Designing a nanobody against a Dorea longicatena acyl carrier-related protein

The target was the peptide maturation system acyl carrier-related protein from Dorea longicatena.

Target sequence: MNEEEKLKQIIIKVGGDYEYIRAHPKEKLLGRKIGLWARDLLIIYFEIKKELNINIPENMIINGEFDTYEGIEKIVMDN

Starting nanobody, numbered sequentially along the chain: QVQLVESGGGLVQAGDSLRLSCAASGRLFGVQFFGWFRQALGKEREFVAVIDNSDGGTYYTDSVKGRFTISRDNAKNTVYLQMNSLKPEDTAVYYCARIRMFFGGVTDSGGIRFYWGQGTQVTVSS

Predicted structure:
């Protein structure tokens, strides 16, 4: 299974515009242009852990890495 | 600081129901999400359900959709997980959590923080 395809399906599941988001990898996901909500990011986080079986420590602060497509893609590819 | 205490676990048979409770103490002002998670022996803790404290919206992992329901009683500061049609695969320690998301400014980044309860064991025999 292609990790990019899994990430695409996760973003689509929360109602994200995957084509726009992928084309603007540094754009803030919670910003007005993309318009995702805090709940959407939380769901993406859980779905990534589940689908990719990534061991992410509890009480983690995702500094600069989980608020853009580039950050999320890096987490996915580095595992 | 918020303290979370889970209860309602136990040993049941496949097909049975259980209702887990998560009593929250302290101030809940500003709480964004509550969630239920579970950890089976030898496995990583996994997401089960979350409720958005702002609008009551819910989200479930696929394996429990249609069987489990997360809910909240604001008057009692308690979050529930109603678990129906239990399967042996649901055997795990169940944790509730308060979840807070932090959003950064122009030059800062955001993050996610979890505040866990102590857990309650659910065992489903075949």
């Amino acid at each position: 299974m292609n990790e990019e395809e899994k990430l695409k399906q996760i973003i689509i599941k929360v109602g994200g515009d995957y084509e726009y988001i992928r084309a603007h990898p540094k754009e803030k996901l919670l910003g007005r242009k993309i318009g995702l909500w805090a709940r959407d990011l939380l769901i993406i986080y859980f779905e990534i852990k589940k689908e990719l079986n990534i061991n992410i420590p509890e009480n983690m602060i995702i500094n600069g890495e989980f608020d853009t497509y580039e950050g999320i893609e890096k987490i996915v590819m580095d595992n | 600081q918020v303290q979370l205490v889970e209860s309602g676990g136990g040993l049941v048979q496949a097909g049975d129901s259980l209702r887990l409770s998560c009593a929250a103490s302290g101030r809940l002002f500003g709480v964004q999400f509550f969630g239920w998670f579970r950890q089976a022996l030898g496995k990583e803790r996994e997401f089960v359900a979350v409720i958005d404290n702002s609008d009551g919206g819910t989200y479930y992992t696929d394996s429990v959709k249609g069987r489990f329901t997360i809910s909240r009683d604001n008057a009692k500061n308690t979050v529930y997980l109603q678990m129906n049609s239990l399967k042996p695969e649901d055997t795990a320690v169940y944790y509730c959590a308060r979840i807070r998301m932090f959003f950064g400014g122009v030059t800062d980044s955001g993050g996610i923080r979890f505040y866990w309860g102590q857990g309650t064991q659910v065992t489903v025999s075949s």

All structures and outcomes here were computed rather than measured, so read every effect on binding as a prediction.

Round 1 tried G110V in the binder's CDR3 loop, where Gly110 only grazed the target's Ile61 and Ile62. Relative to the starting design, the replacement left the predicted association about the same and was not kept. Valine reached the target's Leu41 and Asp67, with a backbone hydrogen bond to the latter, but contacts lost elsewhere may have offset the gain.

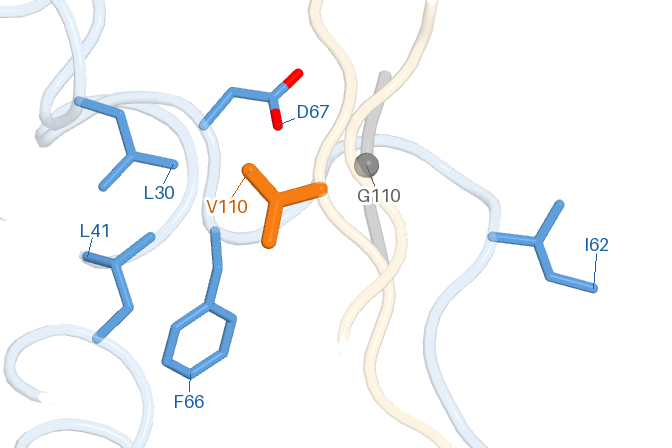
G110V, with the old residue in gray, the new one in orange and target residues, including Leu41 and Asp67, in blue. Dashes in these pictures mark polar contacts in a single prediction; the text follows the consensus of the predictions, so the two can differ.

Round 2 made the replacement F114W in CDR3, enlarging a ring that rested against the target's Tyr45 and Phe46. The predicted outcome for binding was a decline, so Phe114 stayed. The variant could not be placed reliably on the target, leaving no contacts to explain the result.

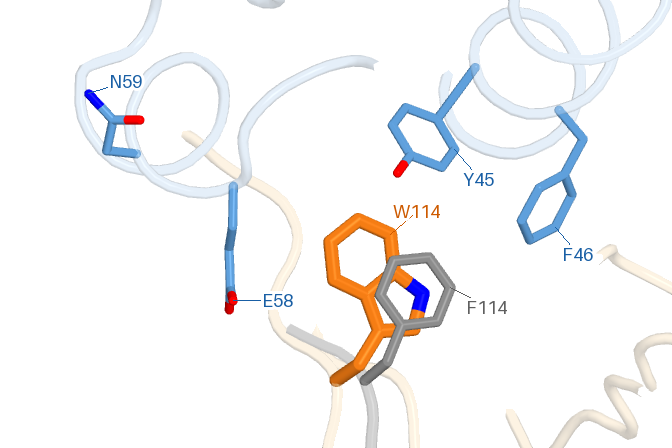
F114W beside the target's Tyr45, Phe46 and Glu58.

Round 3 introduced V50F in CDR2, where Val50 just brushed the target's Leu42. The change seemed to help predicted binding and was carried forward. Phenylalanine lay against the target's Arg39, Leu42, Ile43 and Phe46, probably covering a largely hydrophobic patch that valine was too short to fill.

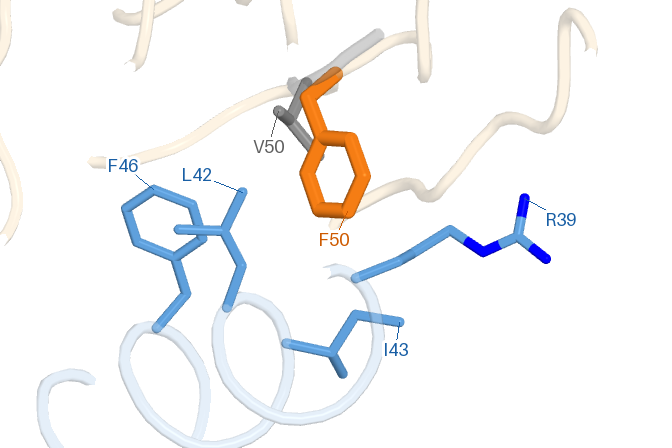
V50F with the target's Arg39, Leu42, Ile43 and Phe46.

Round 4 tested Y59M in CDR2. Tyr59 touched the target's Lys13 and Ile43 and hydrogen-bonded to its Glu47. In this binder, the replacement impaired predicted binding and was dropped. Methionine kept only the Ile43 contact, suggesting that a greasy chain could not stand in for a ring with a polar tip.

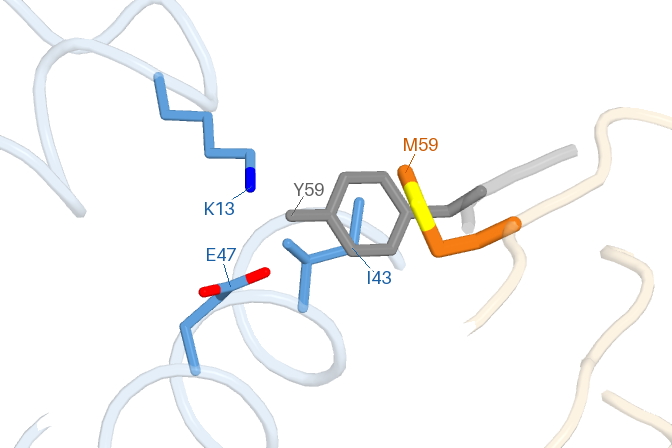
Y59M with the target's Lys13, Ile43 and Glu47.

Round 5 combined D52G, Y59N and F102Y. The binder's Asp52 formed a salt bridge with target Arg39, Tyr59 met target Lys13, Ile43 and Glu47, and Phe102 had no consistent partner. Relative to the best design so far, the trio weakened the modelled association and was discarded. Asn59 touched Ile43 and hydrogen-bonded to Arg39, while Tyr102 stayed unengaged. Losing the Arg39 salt bridge and the Glu47 bond may have mattered, though the effects could not be separated.

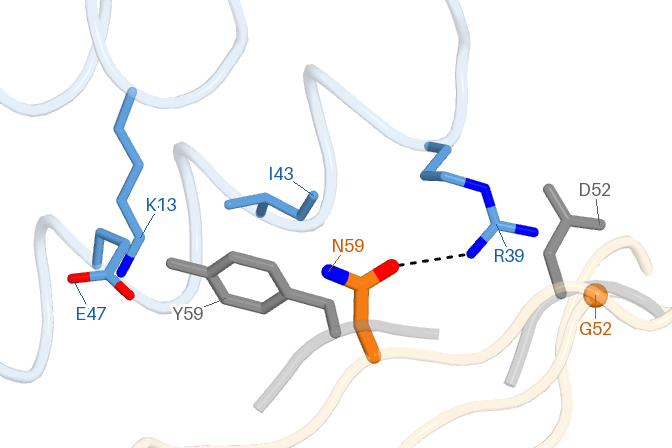
Y59N and D52G near the target's Arg39, Ile43 and Glu47.

Round 6 made three CDR3 replacements: I99F, G104A and F114E. Ile99 touched target Leu42 and Phe46, Gly104 had no lasting contact, and Phe114 met target Tyr45, Phe46 and Glu58. The predicted outcome was a steep decline in binding, and none was kept. No dependable binding arrangement emerged, so crowding at position 99 or an unwelcome charge at 114 could only be guesses.

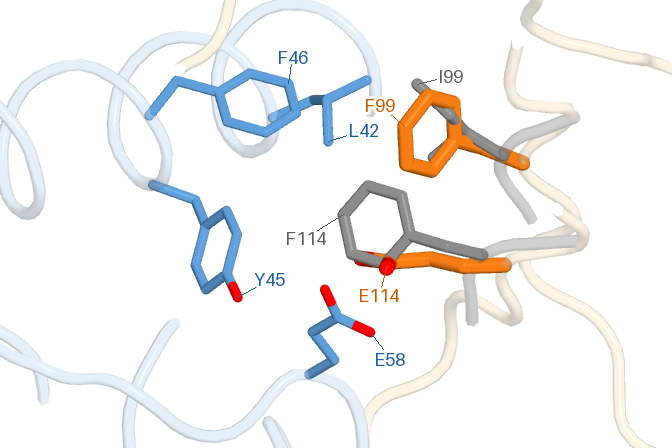
F114E and I99F, laid onto the earlier design's pose, with the target's Leu42, Tyr45, Phe46 and Glu58.

Round 7 tried M101V in CDR3, where Met101 lay against the target's Ala38, Leu41 and Leu42. The change appeared to help computed binding and joined V50F in the best design so far. Valine retained only Ala38 and Leu42, so the contacts did not explain the gain. Perhaps a compact, less flexible side chain fitted more easily.

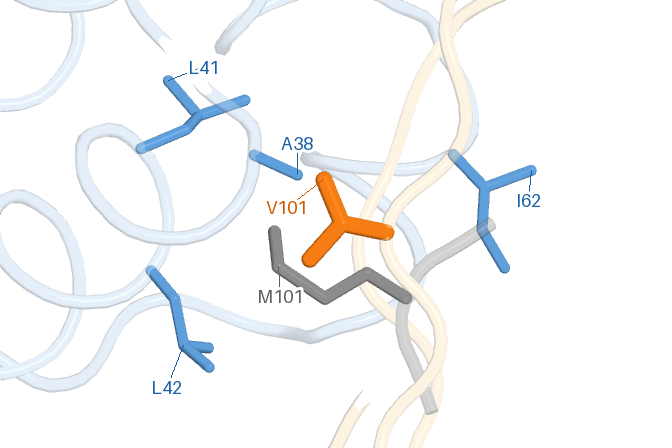
M101V with the target's Ala38, Leu41 and Leu42.

Round 8 tested S109H in CDR3. Ser109 hydrogen-bonded to the backbone of the target's Ile62 and touched its Asn63. Once introduced, the replacement had little effect on predicted binding and was set aside. Histidine met target Gly64 and hydrogen-bonded to Asp67 instead, apparently an even trade.

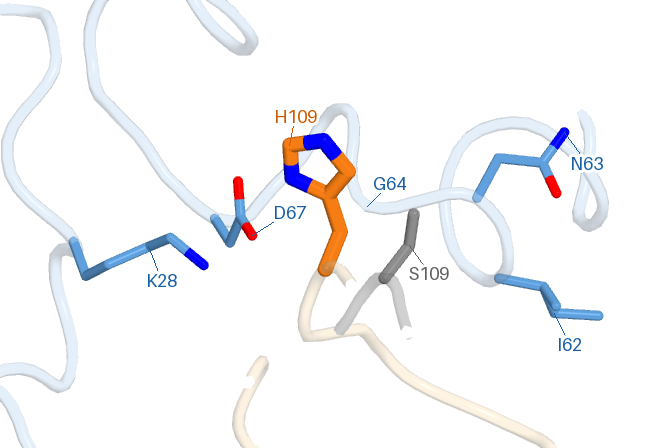
S109H with the target's Ile62, Asn63, Gly64 and Asp67.

Round 9 applied F50V, removing the ring that spanned target Arg39, Leu42, Ile43 and Phe46. Relative to the best design so far, this weakened the predicted association, so Phe50 stayed. Valine merely skimmed Leu42 and Phe46, supporting the idea that this patch needed a larger side chain.

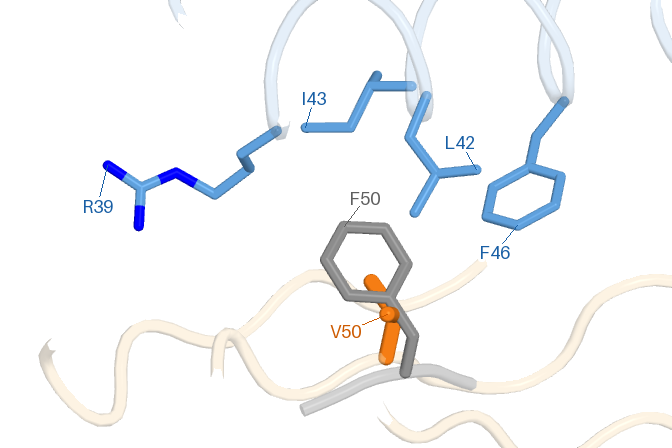
F50V with the target's Arg39, Leu42, Ile43 and Phe46.

Round 10 brought together Y59H, I112T and F114H. Tyr59 hydrogen-bonded to target Lys13 and Glu47 and touched Ile43. In CDR3, Ile112 met target Leu42, Tyr45 and Ile61, and Phe114 met target Tyr45, Phe46 and Glu58. The computed outcome was a large decline in binding, and the set was dropped. His59 kept the Glu47 bond, but the binder shifted and positions 112 and 114 largely disengaged, suggesting a loss of hydrophobic anchoring.

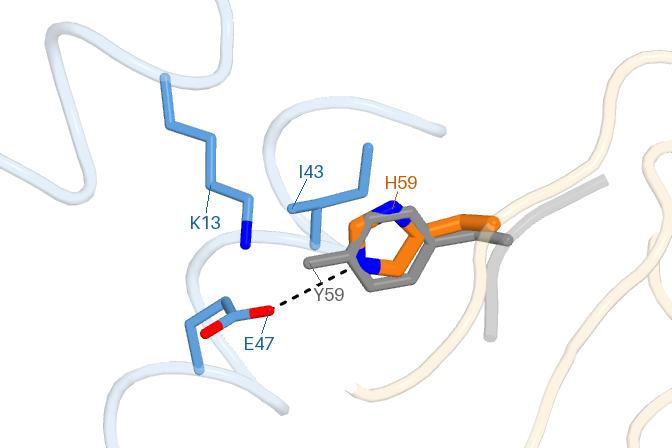
Y59H with the target's Lys13, Ile43 and Glu47.

Round 11 combined D52E, S109H and G110V. Asp52 paired with target Arg39, Ser109 met target Ile62 and Asn63, and Gly110 skimmed the target from Ile61 to Gly64. The combination seemed to help predicted binding, and all three were carried forward. Glu52 preserved the salt bridge, His109 touched Asn63 and Gly64, Val110 reached target Leu41, and both CDR3 residues hydrogen-bonded to target Asp67, valine through a backbone bond. S109H and G110V had each been neutral alone, so the gain could reflect cooperation, the longer glutamate, or both.

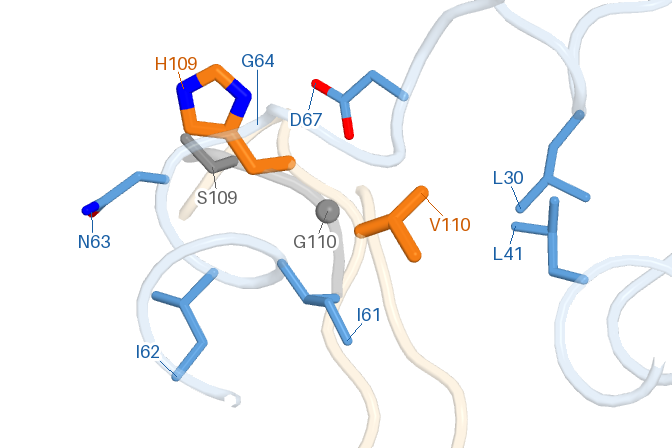
G110V and S109H with the target's Leu41, Asn63, Gly64 and Asp67.

Round 12 tested Y59I, replacing the tyrosine that touched target Ile43 and hydrogen-bonded to Glu47. In this binder, it severely impaired predicted binding and was rejected. Isoleucine still met Ile43 but had no polar group for Glu47, and the binder's Asp62 lost its salt bridge to target Lys50. Both losses plausibly contributed.

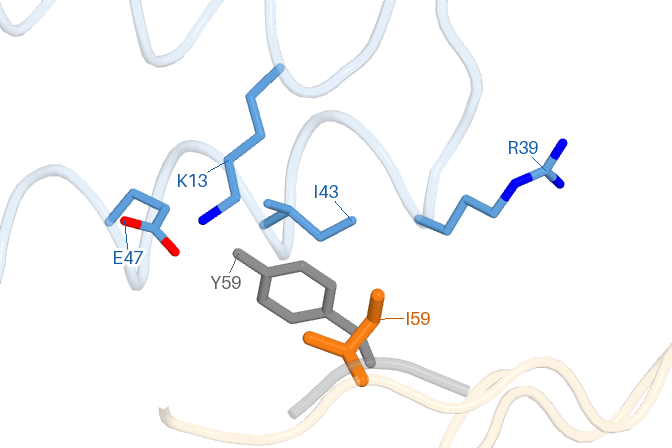
Y59I with the target's Arg39, Ile43 and Glu47.

Round 13 tried V101I, at a valine that now touched only target Ala38. Relative to the best design so far, it weakened the modelled association, so valine stayed. Isoleucine added a contact with target Leu42, which did not explain the decline. As with methionine, the extra bulk may have fitted less comfortably.

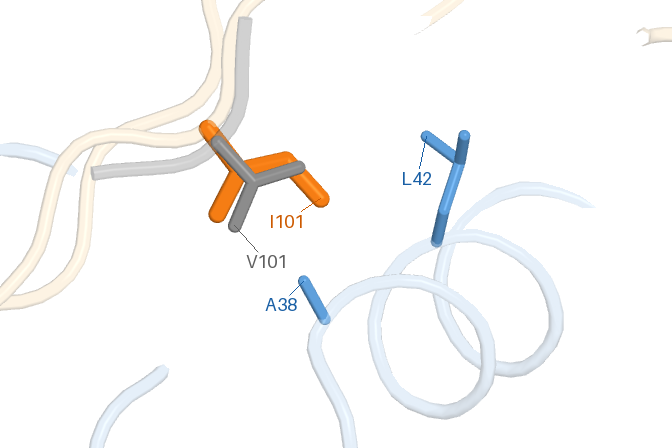
V101I with the target's Ala38 and Leu42.

Round 14 made the replacements F50Y, Y59R and F103T. Phe50 covered target Arg39, Leu42, Ile43 and Phe46, Tyr59 met target Ile43 and Glu47, and Phe103 in CDR3 rested on target Leu30. The predicted outcome was a sharp decline in binding, and none was retained. Tyr50 kept only Leu42, Arg59 kept only Ile43, and Thr103 hardly reached Leu30. Three more polar side chains probably suited these hydrophobic surfaces poorly.

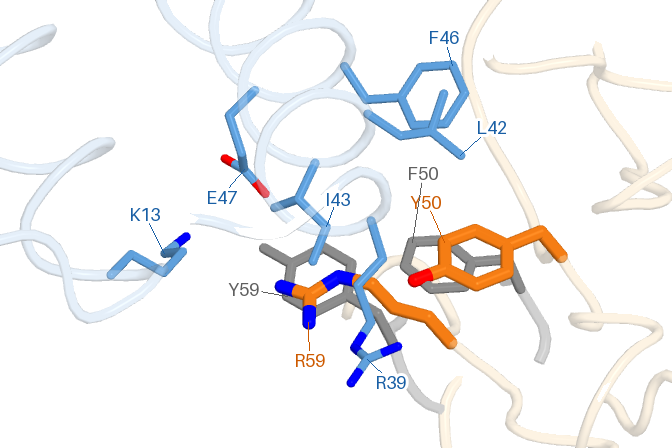
F50Y and Y59R with the target's Arg39, Leu42, Ile43, Phe46 and Glu47.

Round 15 combined V101T, V110I and F114V. Val101 touched target Ala38, Val110 met target Leu41 and Asp67, and Phe114 lay against target Tyr45 and Phe46. The set seemed to hurt predicted binding badly and was discarded. Ile110 kept Leu41 and the backbone bond, but Thr101 disengaged and Val114 met only target Glu58. Lost aromatic packing was a plausible, though unisolated, cause.

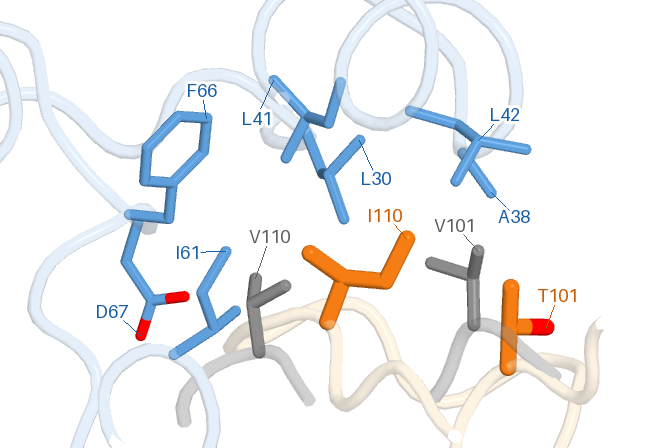
V110I and V101T with the target's Ala38, Leu41 and Asp67.

Round 16 revisited F50V in the updated binder, where Phe50 still covered target Arg39, Leu42, Ile43 and Phe46. Introduced here, it impaired predicted binding and was not kept. Valine held only Phe46, again pointing to the value of the ring's reach.

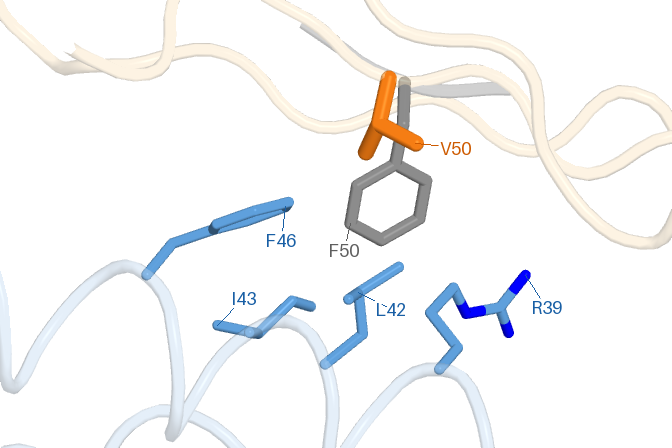
F50V beside the target's Arg39, Leu42, Ile43 and Phe46.

Round 17 tried F33S in CDR1, where Phe33 sat against the target's Ala38, Arg39 and Leu42. Relative to the best design so far, it greatly weakened the predicted association and was dropped. Serine made no stable contact, and the binder's Phe50 lost target Ile43 and Phe46, suggesting that Phe33 both covered the helix and helped seat that second ring.

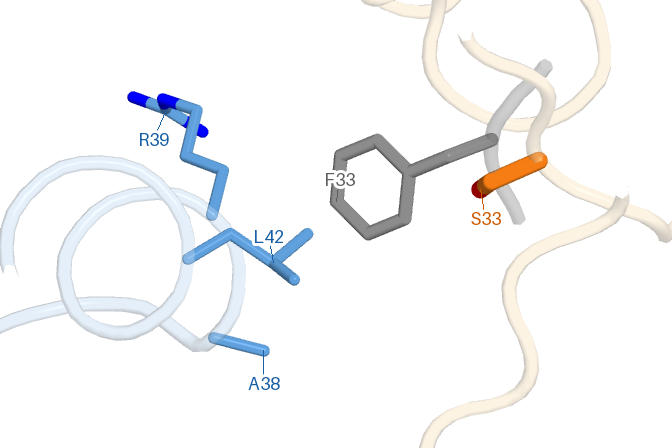
F33S with the target's Ala38, Arg39 and Leu42.

The best design overall carried V50F, D52E, M101V, S109H and G110V. It was predicted to bind far better than the starting nanobody, with moderate confidence in its modelled interface.

Final sequence: QVQLVESGGGLVQAGDSLRLSCAASGRLFGVQFFGWFRQALGKEREFVAFIENSDGGTYYTDSVKGRFTISRDNAKNTVYLQMNSLKPEDTAVYYCARIRVFFGGVTDHVGIRFYWGQGTQVTVSS

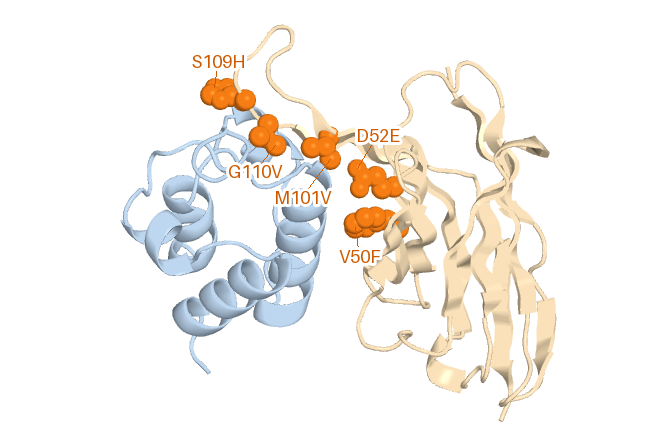
The final complex, with the target in pale blue, the binder in pale orange and side chains that differ from the start as orange spheres.

The predictions favored hydrophobic cover for the target's helical surface from Ala38 to Phe46. Single replacements supported phenylalanine at binder positions 33, 50 and 114, and compact valine over methionine or isoleucine at 101. The binder's Ile99, Phe103 and Ile112 added hydrophobic contacts but were changed only in groups, and its framework Phe37 and Phe47, both against target Phe46, went untested.

Around that core, the predictions favored tyrosine at binder position 59, spanning target Ile43 and Glu47. They also favored, as a set, Glu52 facing target Arg39 and His109 with Val110 facing target Asp67. The replacements to avoid were those that shrank the rings at binder positions 33 or 50, put a purely nonpolar chain at 59, or added bulk at 101 or 114.